# Mutating a minibinder on the surface of a bacterial Nudix hydrolase

The binder covered a patch of loops and adjoining strands on its target, a bacterial Nudix hydrolase domain-containing protein. One loop presented a leucine and a tyrosine, while a neighbouring loop mixed prolines with acidic side chains. All structures and shifts in binding described here came from computation, not from experiment.

Target sequence: MKKDVICPHCGKPYSCYRNPTPTTDVVIYEPGRGVVIITRANPPLGYALPGGFIDEGEQAEAAAVREMREETGLDVELTGLLGVYSRPDRDPRQHTLSVVFTGRPRDPEALRAGDDAAGAAFYPPDDLPEPLAFDHARILADFREVLAGRRMLGAVELPARKGDC

Starting binder, 66 residues: GMSPEERREQFEYLMRLARAVLEKLEREKPSPEKRERKIQHAITFLEQIGQEEALAEFKRLVAEQQ

Backbone model:
Amino acid sequence: MKKDVICPHCGKPYSCYRNPTPTTDVVIYEPGRGVVIITRANPPLGYALPGGFIDEGEQAEAAAVREMREETGLDVELTGLLGVYSRPDRDPRQHTLSVVFTGRPRDPEALRAGDDAAGAAFYPPDDLPEPLAFDHARILADFREVLAGRRMLGAVELPARKGDC
Amino acid sequence: GMSPEERREQFEYLMRLARAVLEKLEREKPSPEKRERKIQHAITFLEQIGQEEALAEFKRLVAEQQ
Repeated sequence: MKKDVICPHCGKPYSCYRNPTPTTDVVIYEPGRGVVIITRANPPLGYALPGGFIDEGEQAEAAAVREMREETGLDVELTGLLGVYSRPDRDPRQHTLSVVFTGRPRDPEALRAGDDAAGAAFYPPDDLPEPLAFDHARILADFREVLAGRRMLGAVELPARKGDC
Repeated sequence: GMSPEERREQFEYLMRLARAVLEKLEREKPSPEKRERKIQHAITFLEQIGQEEALAEFKRLVAEQQ
């Protein structure tokens, strides 16, 4: 929660909030092809959903679309909110939370691994690759419940233009 | 480059992941076709990240389990 830290300028202790780091991932799904999974090139190693950090001042939906272009080359139309995944131990590096969306690729043939990924491909949702990093196996199990009609998606907000209120 | 200690830690981490895949297959006993797909996924993962030593060891472990 709050922690006391030492000011590097004056040496006095002060309190600051320690928050989870916000991230986003997208379950990019194309019927007949499957879900986009990347191969992580950096620790934690494994297969993973594409995603990344949400920048200061950035809407979560905008971060999701941006990260998909960077990591997969795909222009993604977001189709829903799958959930927020925030268990303290989901990321061995630090406490992160992920706002996870579902999306459709506008052109599935454009799929490519971004600079930070060792590979990217579509996989059938009932035959996903292993090992999966983070808690992405749990996220993908929840997505299979959506496909089965047992779980609903939340709404998404269209990304705001810069300067909109 | 990675230090020798960093390379050893990464190798041991990858072998924990790889053994976990095989342990799950042993526990769940999927069809031979599904087993082969899961093994191939792990092989492809190790190939994509360029981990030749871990790949060779994983293949050896697969042969022992069969």

Two binder helices faced this patch. From helix 1, Q10, Y13 and L14 gathered around target L45, L17 and V21 lay against target P131, and K24 paired with target E130. From helix 2, R37 and K38 formed salt bridges to target D127, H41 rested on target P129, F45 touched both loops, and Q48 hydrogen-bonded to target T39. Each trial was built on and compared with the best design so far, called the reference.

## Trial 1: R to N at position 37, Q to M at position 48

With R to N at position 37 and Q to M at position 48, the design was predicted to bind worse. N37 had only a hydrogen bond to target D127 in place of the salt bridge. M48 reached target A118 but lost the hydrogen bond to T39. Either loss could have been responsible, and neither mutation was kept.

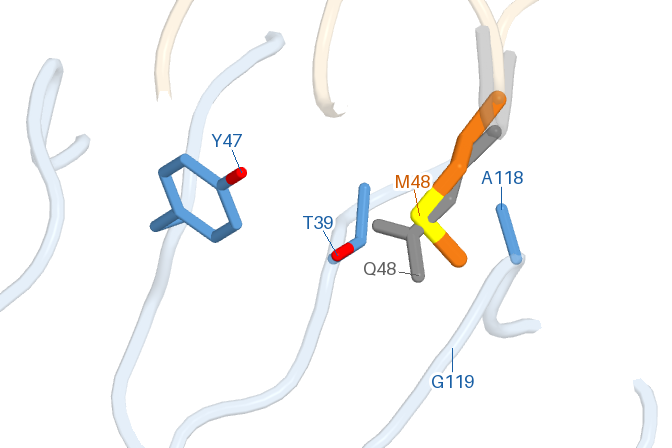
Q to M at position 48 near target T39, Y47, A118 and G119, with the old side chain gray, the new one orange and target residues blue. Throughout, dashed lines are the polar contacts of just the one model drawn; a bond that most other predictions lack is treated as absent in the text.

## Trial 2: Y to E at position 13

The predicted effect of Y to E at position 13 was positive, making this the new reference. Like the tyrosine, the glutamate leaned on target L45 and hydrogen-bonded to its backbone. Nearby, binder L17 gained contact with that leucine while Q10 lost it. The ring seemed dispensable, though such similar contacts did not explain the gain.

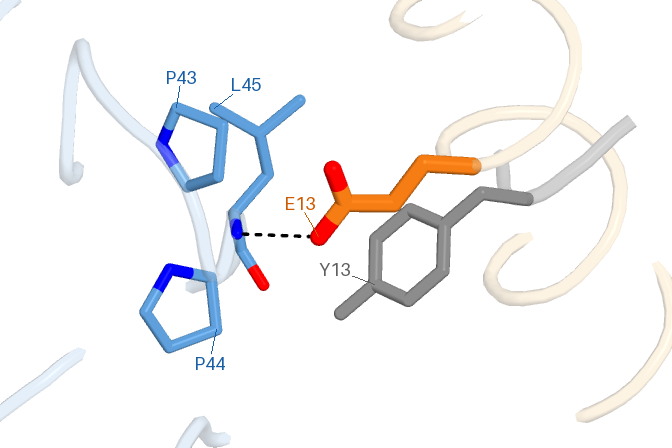
Y to E at position 13, beside target P43, P44 and L45.

## Trial 3: K to F at position 24, H to E at 41, F to W at 45, I to Q at 49

Combining K to F at position 24, H to E at 41, F to W at 45 and I to Q at 49 made predicted affinity far lower. The binder could not be placed reliably, and the reference stood. The mutations removed the charge that paired with target E130, put an acid near the acidic loop and enlarged a closely surrounded ring, any of which might have mattered.

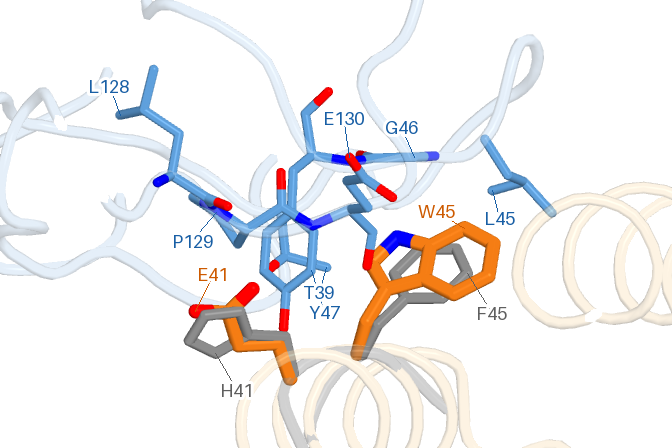
F to W at position 45 and H to E at 41, laid onto the earlier design's pose, with target T39, L45, Y47, P129 and E130.

## Trial 4: K to H at position 38

On its own, K to H at position 38 was predicted to be very harmful and was dropped. The lysine had made a salt bridge to target D127 and a hydrogen bond to the L128 backbone. Histidine hydrogen-bonded to D127 and touched E130 instead. Being shorter and mostly neutral, it probably lacked the reach and charge to hold this loop as lysine did.

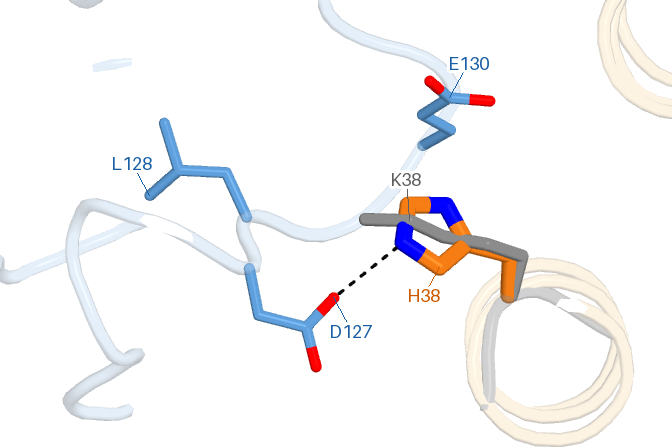
K to H at position 38, facing target D127, L128 and E130.

## Trial 5: F to Y at position 45

After F to Y at position 45, the modelled interaction got much weaker, so the phenylalanine stayed. Its ring had nestled among target T39, L45, G46, Y47 and P131. Tyrosine added hydrogen bonds to the target backbone at R40 and G46 but lost P131. Accommodating the hydroxyl may have shifted the ring, and the new bonds may not have repaid the cost of removing a polar group from water.

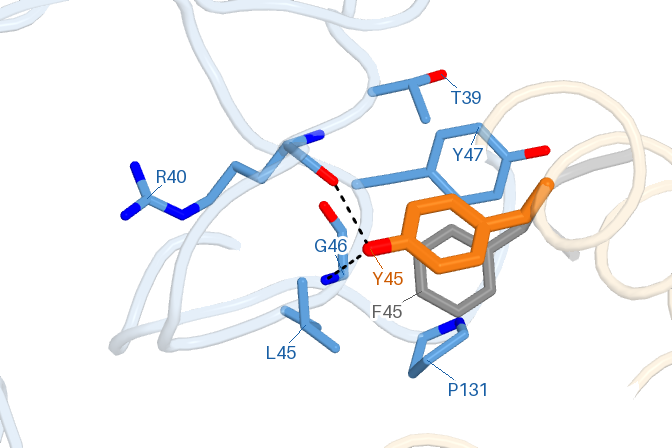
F to Y at position 45, among target T39, R40, L45, G46, Y47 and P131.

## Trial 6: A to M at position 18, H to Y at position 41

The design carrying A to M at position 18 and H to Y at position 41 was predicted to bind better and became the reference. M18 reached target P131, where alanine had made no lasting contact. Y41 kept the histidine's contacts, spread onto target Y123, D127 and L128, and hydrogen-bonded to D127. Meanwhile binder Q10 returned to target L45 and E13 left it. Both larger side chains touched more of the target, so the credit could not be divided.

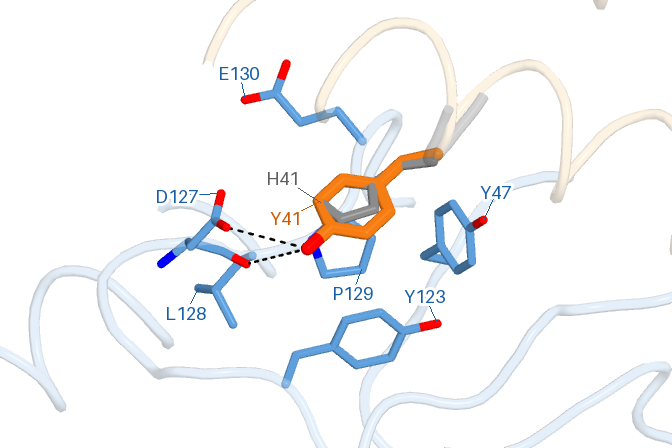
H to Y at position 41, with target Y47, Y123 and D127 through E130.

## Trial 7: K to R at position 38, Y to H at position 41

Predicted affinity was lower with K to R at position 38 and Y to H at position 41, and the pair was discarded. In the reference, K38 had engaged target D127, E130 and the L128 backbone, whereas arginine only grazed E130 despite its equal charge. H41 also gave up the tyrosine's contacts with target D127 and L128. Either mutation could have loosened the hold on that loop.

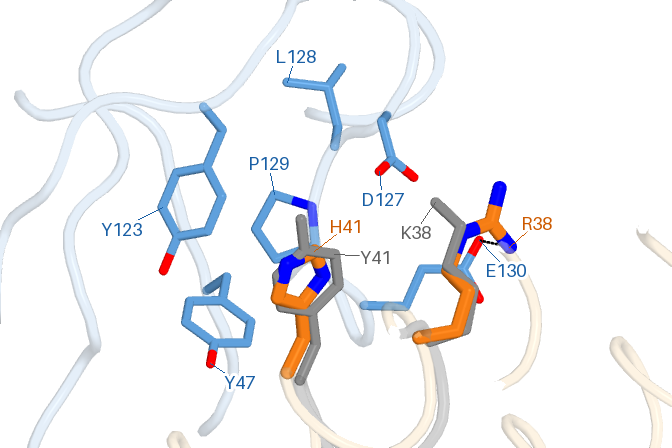
Y to H at position 41 and K to R at 38, near target Y47, Y123 and D127 through E130.

## Trial 8: Q to R at position 10, R to L at position 37

Together, Q to R at position 10 and R to L at position 37 were predicted to be harmless but brought no gain, leaving the reference unchanged. R10 added contact with target P43. L37 still touched target D127, but the salt bridges from positions 37 and 38 to that acid disappeared. Binder K34 formed one instead, perhaps compensating.

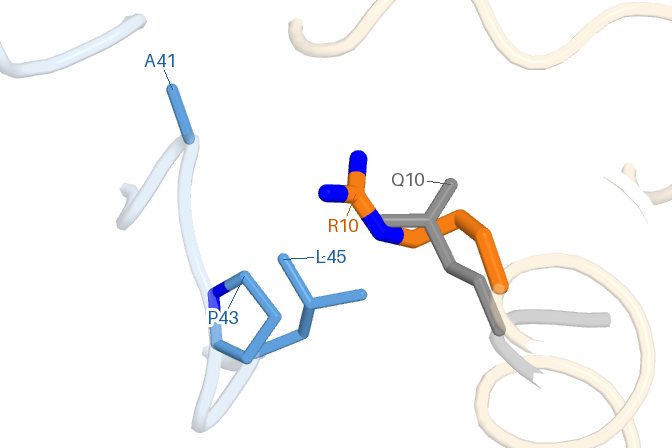
Q to R at position 10, beside target A41, P43 and L45.

## Trial 9: Y to L at position 41

The mutation Y to L at position 41 had a strongly negative predicted effect and was not kept. Leucine retained the main-chain hydrogen bond to target Y47 and the contact with P129, but lost Y123, D127 and L128. The starting histidine had made the same contacts as leucine, so these losses may not have been the whole story. A flat ring with a polar edge perhaps suited the site better than a branched aliphatic group.

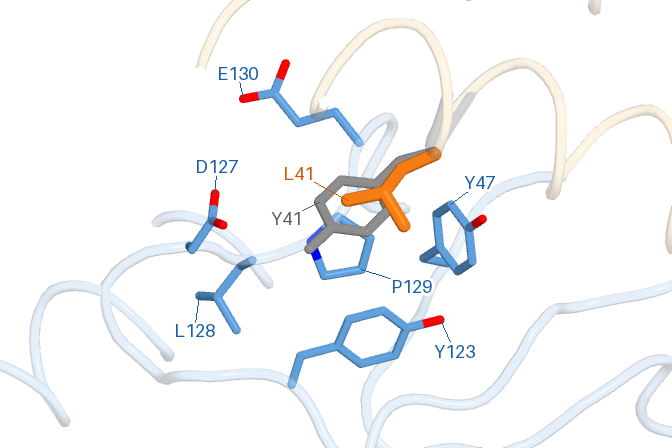
Y to L at position 41, with target Y47, Y123 and D127 through E130.

## Trial 10: L to Y at position 17, K to F at 24, A to M at 42, Q to E at 48

A variant with L to Y at position 17, K to F at 24, A to M at 42 and Q to E at 48 was predicted to bind far worse and was set aside. Its position on the target was too uncertain to assign contacts. Judging from the reference, larger side chains may have crowded target E130 and P131, and the K24 salt bridge was no longer possible.

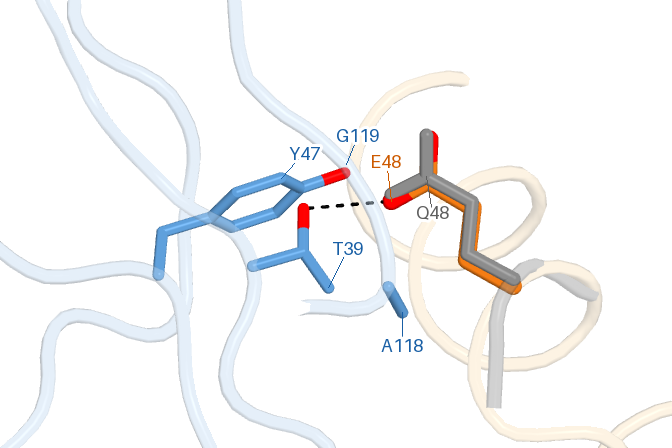
Q to E at position 48, near target T39, Y47, A118 and G119.

## Trial 11: Y to L at position 41, F to W at position 45

Pairing Y to L at position 41 with F to W at position 45 made the modelled interaction much weaker. No trustworthy complex emerged, and the reference held. Tryptophan may have been too bulky for the space between target L45 and P131, but L41 alone had already been very costly, so its partner's share was unknown.

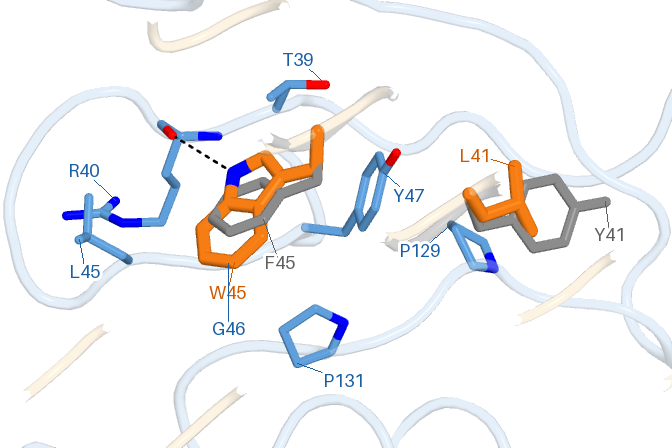
F to W at position 45 and Y to L at 41, among target T39, L45, Y47, P129 and P131.

## Trial 12: E to A at position 5

Changing E to A at position 5 left predicted affinity about the same, and the glutamate was retained. This position lay early in helix 1, where neither side chain made persistent contact with the target.

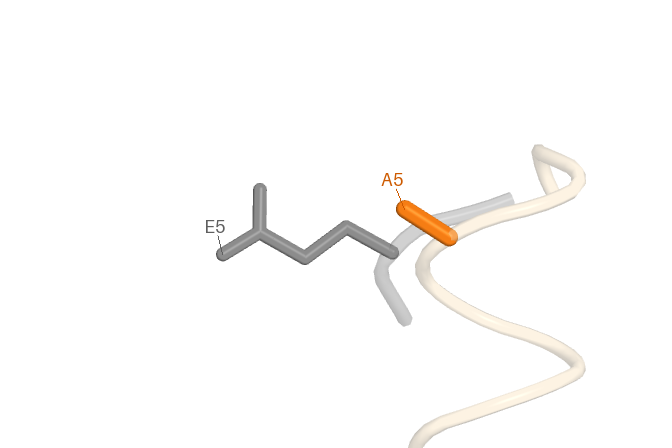
E to A at position 5, with no target residue close enough to draw.

## Trial 13: R to E at position 37, Q to R at position 48

For R to E at position 37 with Q to R at position 48, the predicted effect was negative, and neither was carried forward. R48 preserved the glutamine's contacts with target T39, while E37 replaced a salt bridge with a negative charge beside target D127. Repulsion was a plausible cause, though not isolated. New links from binder K34 to target D127, and between the backbones of binder A42 and target E130, apparently did not make up the difference.

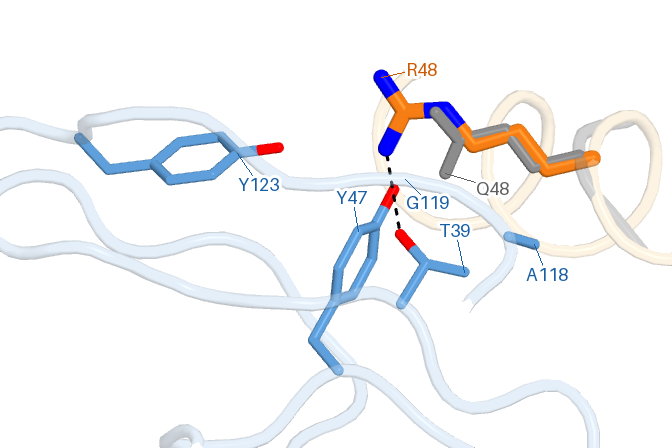
Q to R at position 48, near target T39, Y47, A118, G119 and Y123.

## Trial 14: L to M at position 14, L to A at 17, V to H at 21, T to W at 44

The set of L to M at position 14, L to A at 17, V to H at 21 and T to W at 44 was predicted to be very harmful and was rejected. The model gave no dependable arrangement. In the reference, the three helix 1 residues had formed a nonpolar strip over target L45 and P131, which shrinking L17 and making position 21 polar could have disrupted.

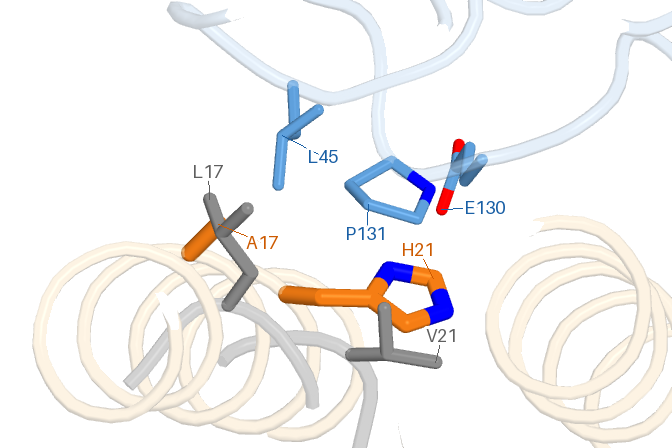
V to H at position 21 and L to A at 17, facing target L45, E130 and P131.

## Trial 15: L to N at position 14, Y to E at 41, T to E at 44, Q to E at 48

With L to N at position 14, Y to E at 41, T to E at 44 and Q to E at 48, predicted affinity was much lower. The binder's placement was unresolved, and the reference remained. Helix 2 had lost a ring and gained three acids, probably a poor match for a surface bearing target D127 and E130.

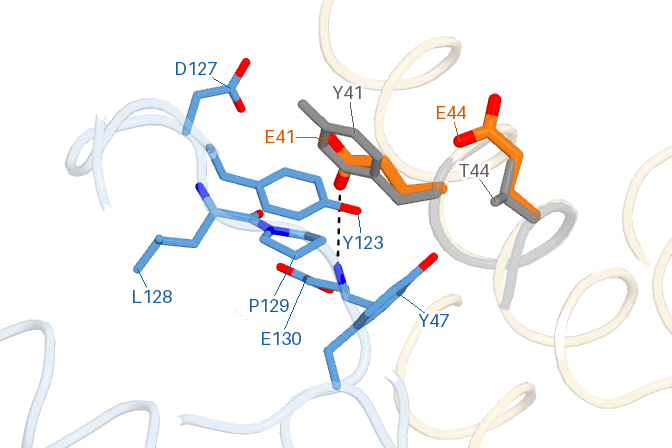
Y to E at position 41 and T to E at 44, with target Y47, Y123 and D127 through E130.

## Trial 16: Q to E at position 10, V to Y at 21, Y to E at 41, F to W at 45

Introducing Q to E at position 10, V to Y at 21, Y to E at 41 and F to W at 45 left the modelled interaction far weaker, and none was kept. There was no credible binding geometry to inspect. Extra bulk near target P131 or an acid near D127 could have contributed, but no single mutation could be blamed.

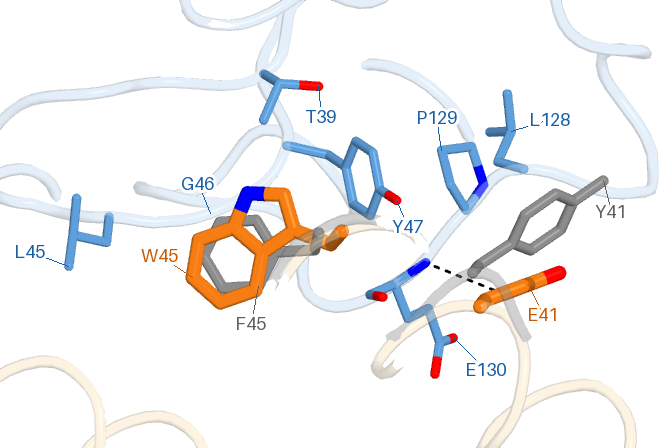
F to W at position 45 and Y to E at 41, near target T39, L45, Y47, P129 and E130.

## Trial 17: L to Y at position 17

With only L to Y at position 17, the design was predicted to bind much worse, so the leucine stayed. It had spanned target L45 and P131, linking the two loops, whereas tyrosine touched only P131. The longer, rigid side chain probably fitted that gap poorly, which may also have contributed to trial 10.

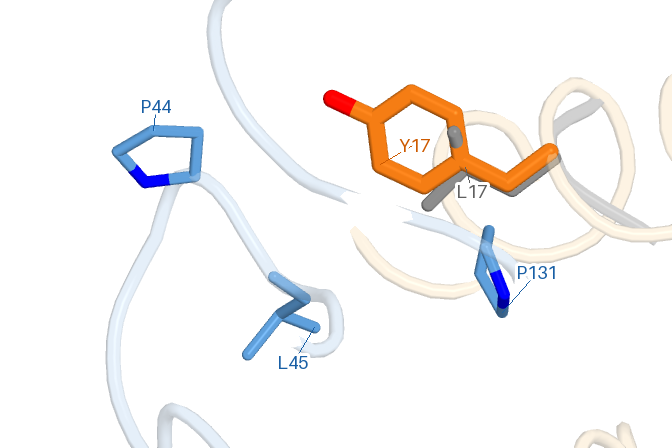
L to Y at position 17, beside target P44, L45 and P131.

## Trial 18: L to A at position 14, Y to H at 41, I to A at 43, E to Q at 47

Taken together, L to A at position 14, Y to H at 41, I to A at 43 and E to Q at 47 were predicted to be helpful, and all entered the reference. A14 only brushed target L45, and H41 kept just its P129 contact and main-chain hydrogen bond to target Y47. Binder positions 43 and 47 had no stable target contact before or after. Binder E13, however, settled back against target L45 and regained the hydrogen bond to its backbone, perhaps given room by A14. With so much packing lost, the contacts explained the gain only in part.

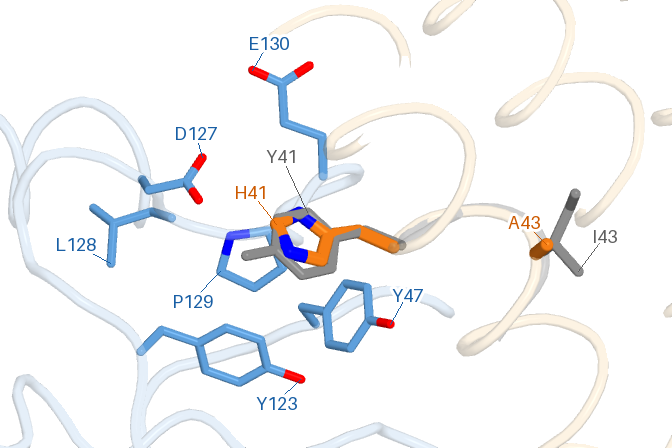
Y to H at position 41 and I to A at 43, with target Y47, Y123 and D127 through E130.

## Trial 19: E to A at position 23

The predicted effect of E to A at position 23 was essentially neutral, and the reference was kept. Neither side chain at this helix 1 position engaged the target consistently.

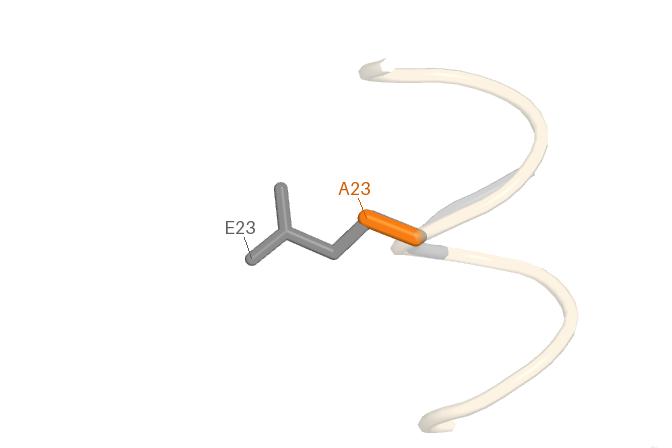
E to A at position 23, with no target residue near enough to show.

## The final design

The best design came from trial 18 and was predicted to bind far better than the start, with a confidently modelled interface. It carried Y to E at position 13, L to A at 14, A to M at 18, I to A at 43 and E to Q at 47. Position 41 had returned to histidine.

Final sequence: GMSPEERREQFEEAMRLMRAVLEKLEREKPSPEKRERKIQHAATFLQQIGQEEALAEFKRLVAEQQ

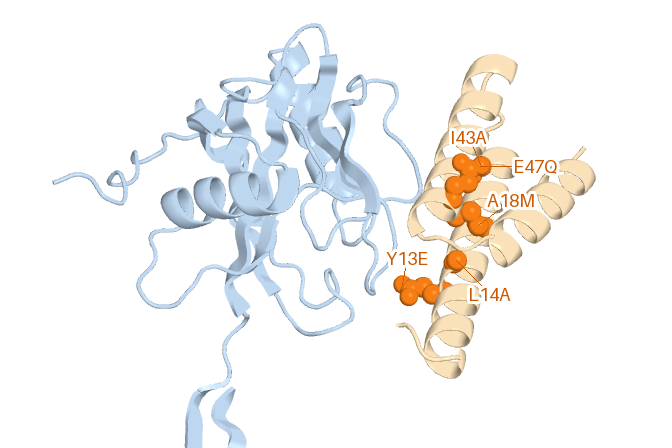
The whole final complex, with the target pale blue, the binder pale orange and side chains that differ from the start as orange spheres.

## What this target wants from a binder

The predictions favored well-fitting nonpolar side chains between target L45 and P131, above all binder L17 and F45. Tyrosine was very costly at either position, even where it added hydrogen bonds. Binder V21 and M18 extended this packing, although neither was tested alone.

At the acidic loop, the predictions favored lysine at binder position 38, reaching both target D127 and the L128 backbone. K24 and R37 supplied further salt bridges, though R37 appeared replaceable in one pairing. Position 41 accommodated a polar ring, either histidine or tyrosine. Elsewhere, glutamate was preferred to tyrosine at position 13, and Q48 provided a hydrogen bond to target T39.

The clearest things to avoid were tyrosine at 17 or 45, histidine at 38 and leucine at 41. Acids at 37 or 41 and tryptophan at 45 also accompanied lower predicted affinity every time, but were only seen alongside other mutations.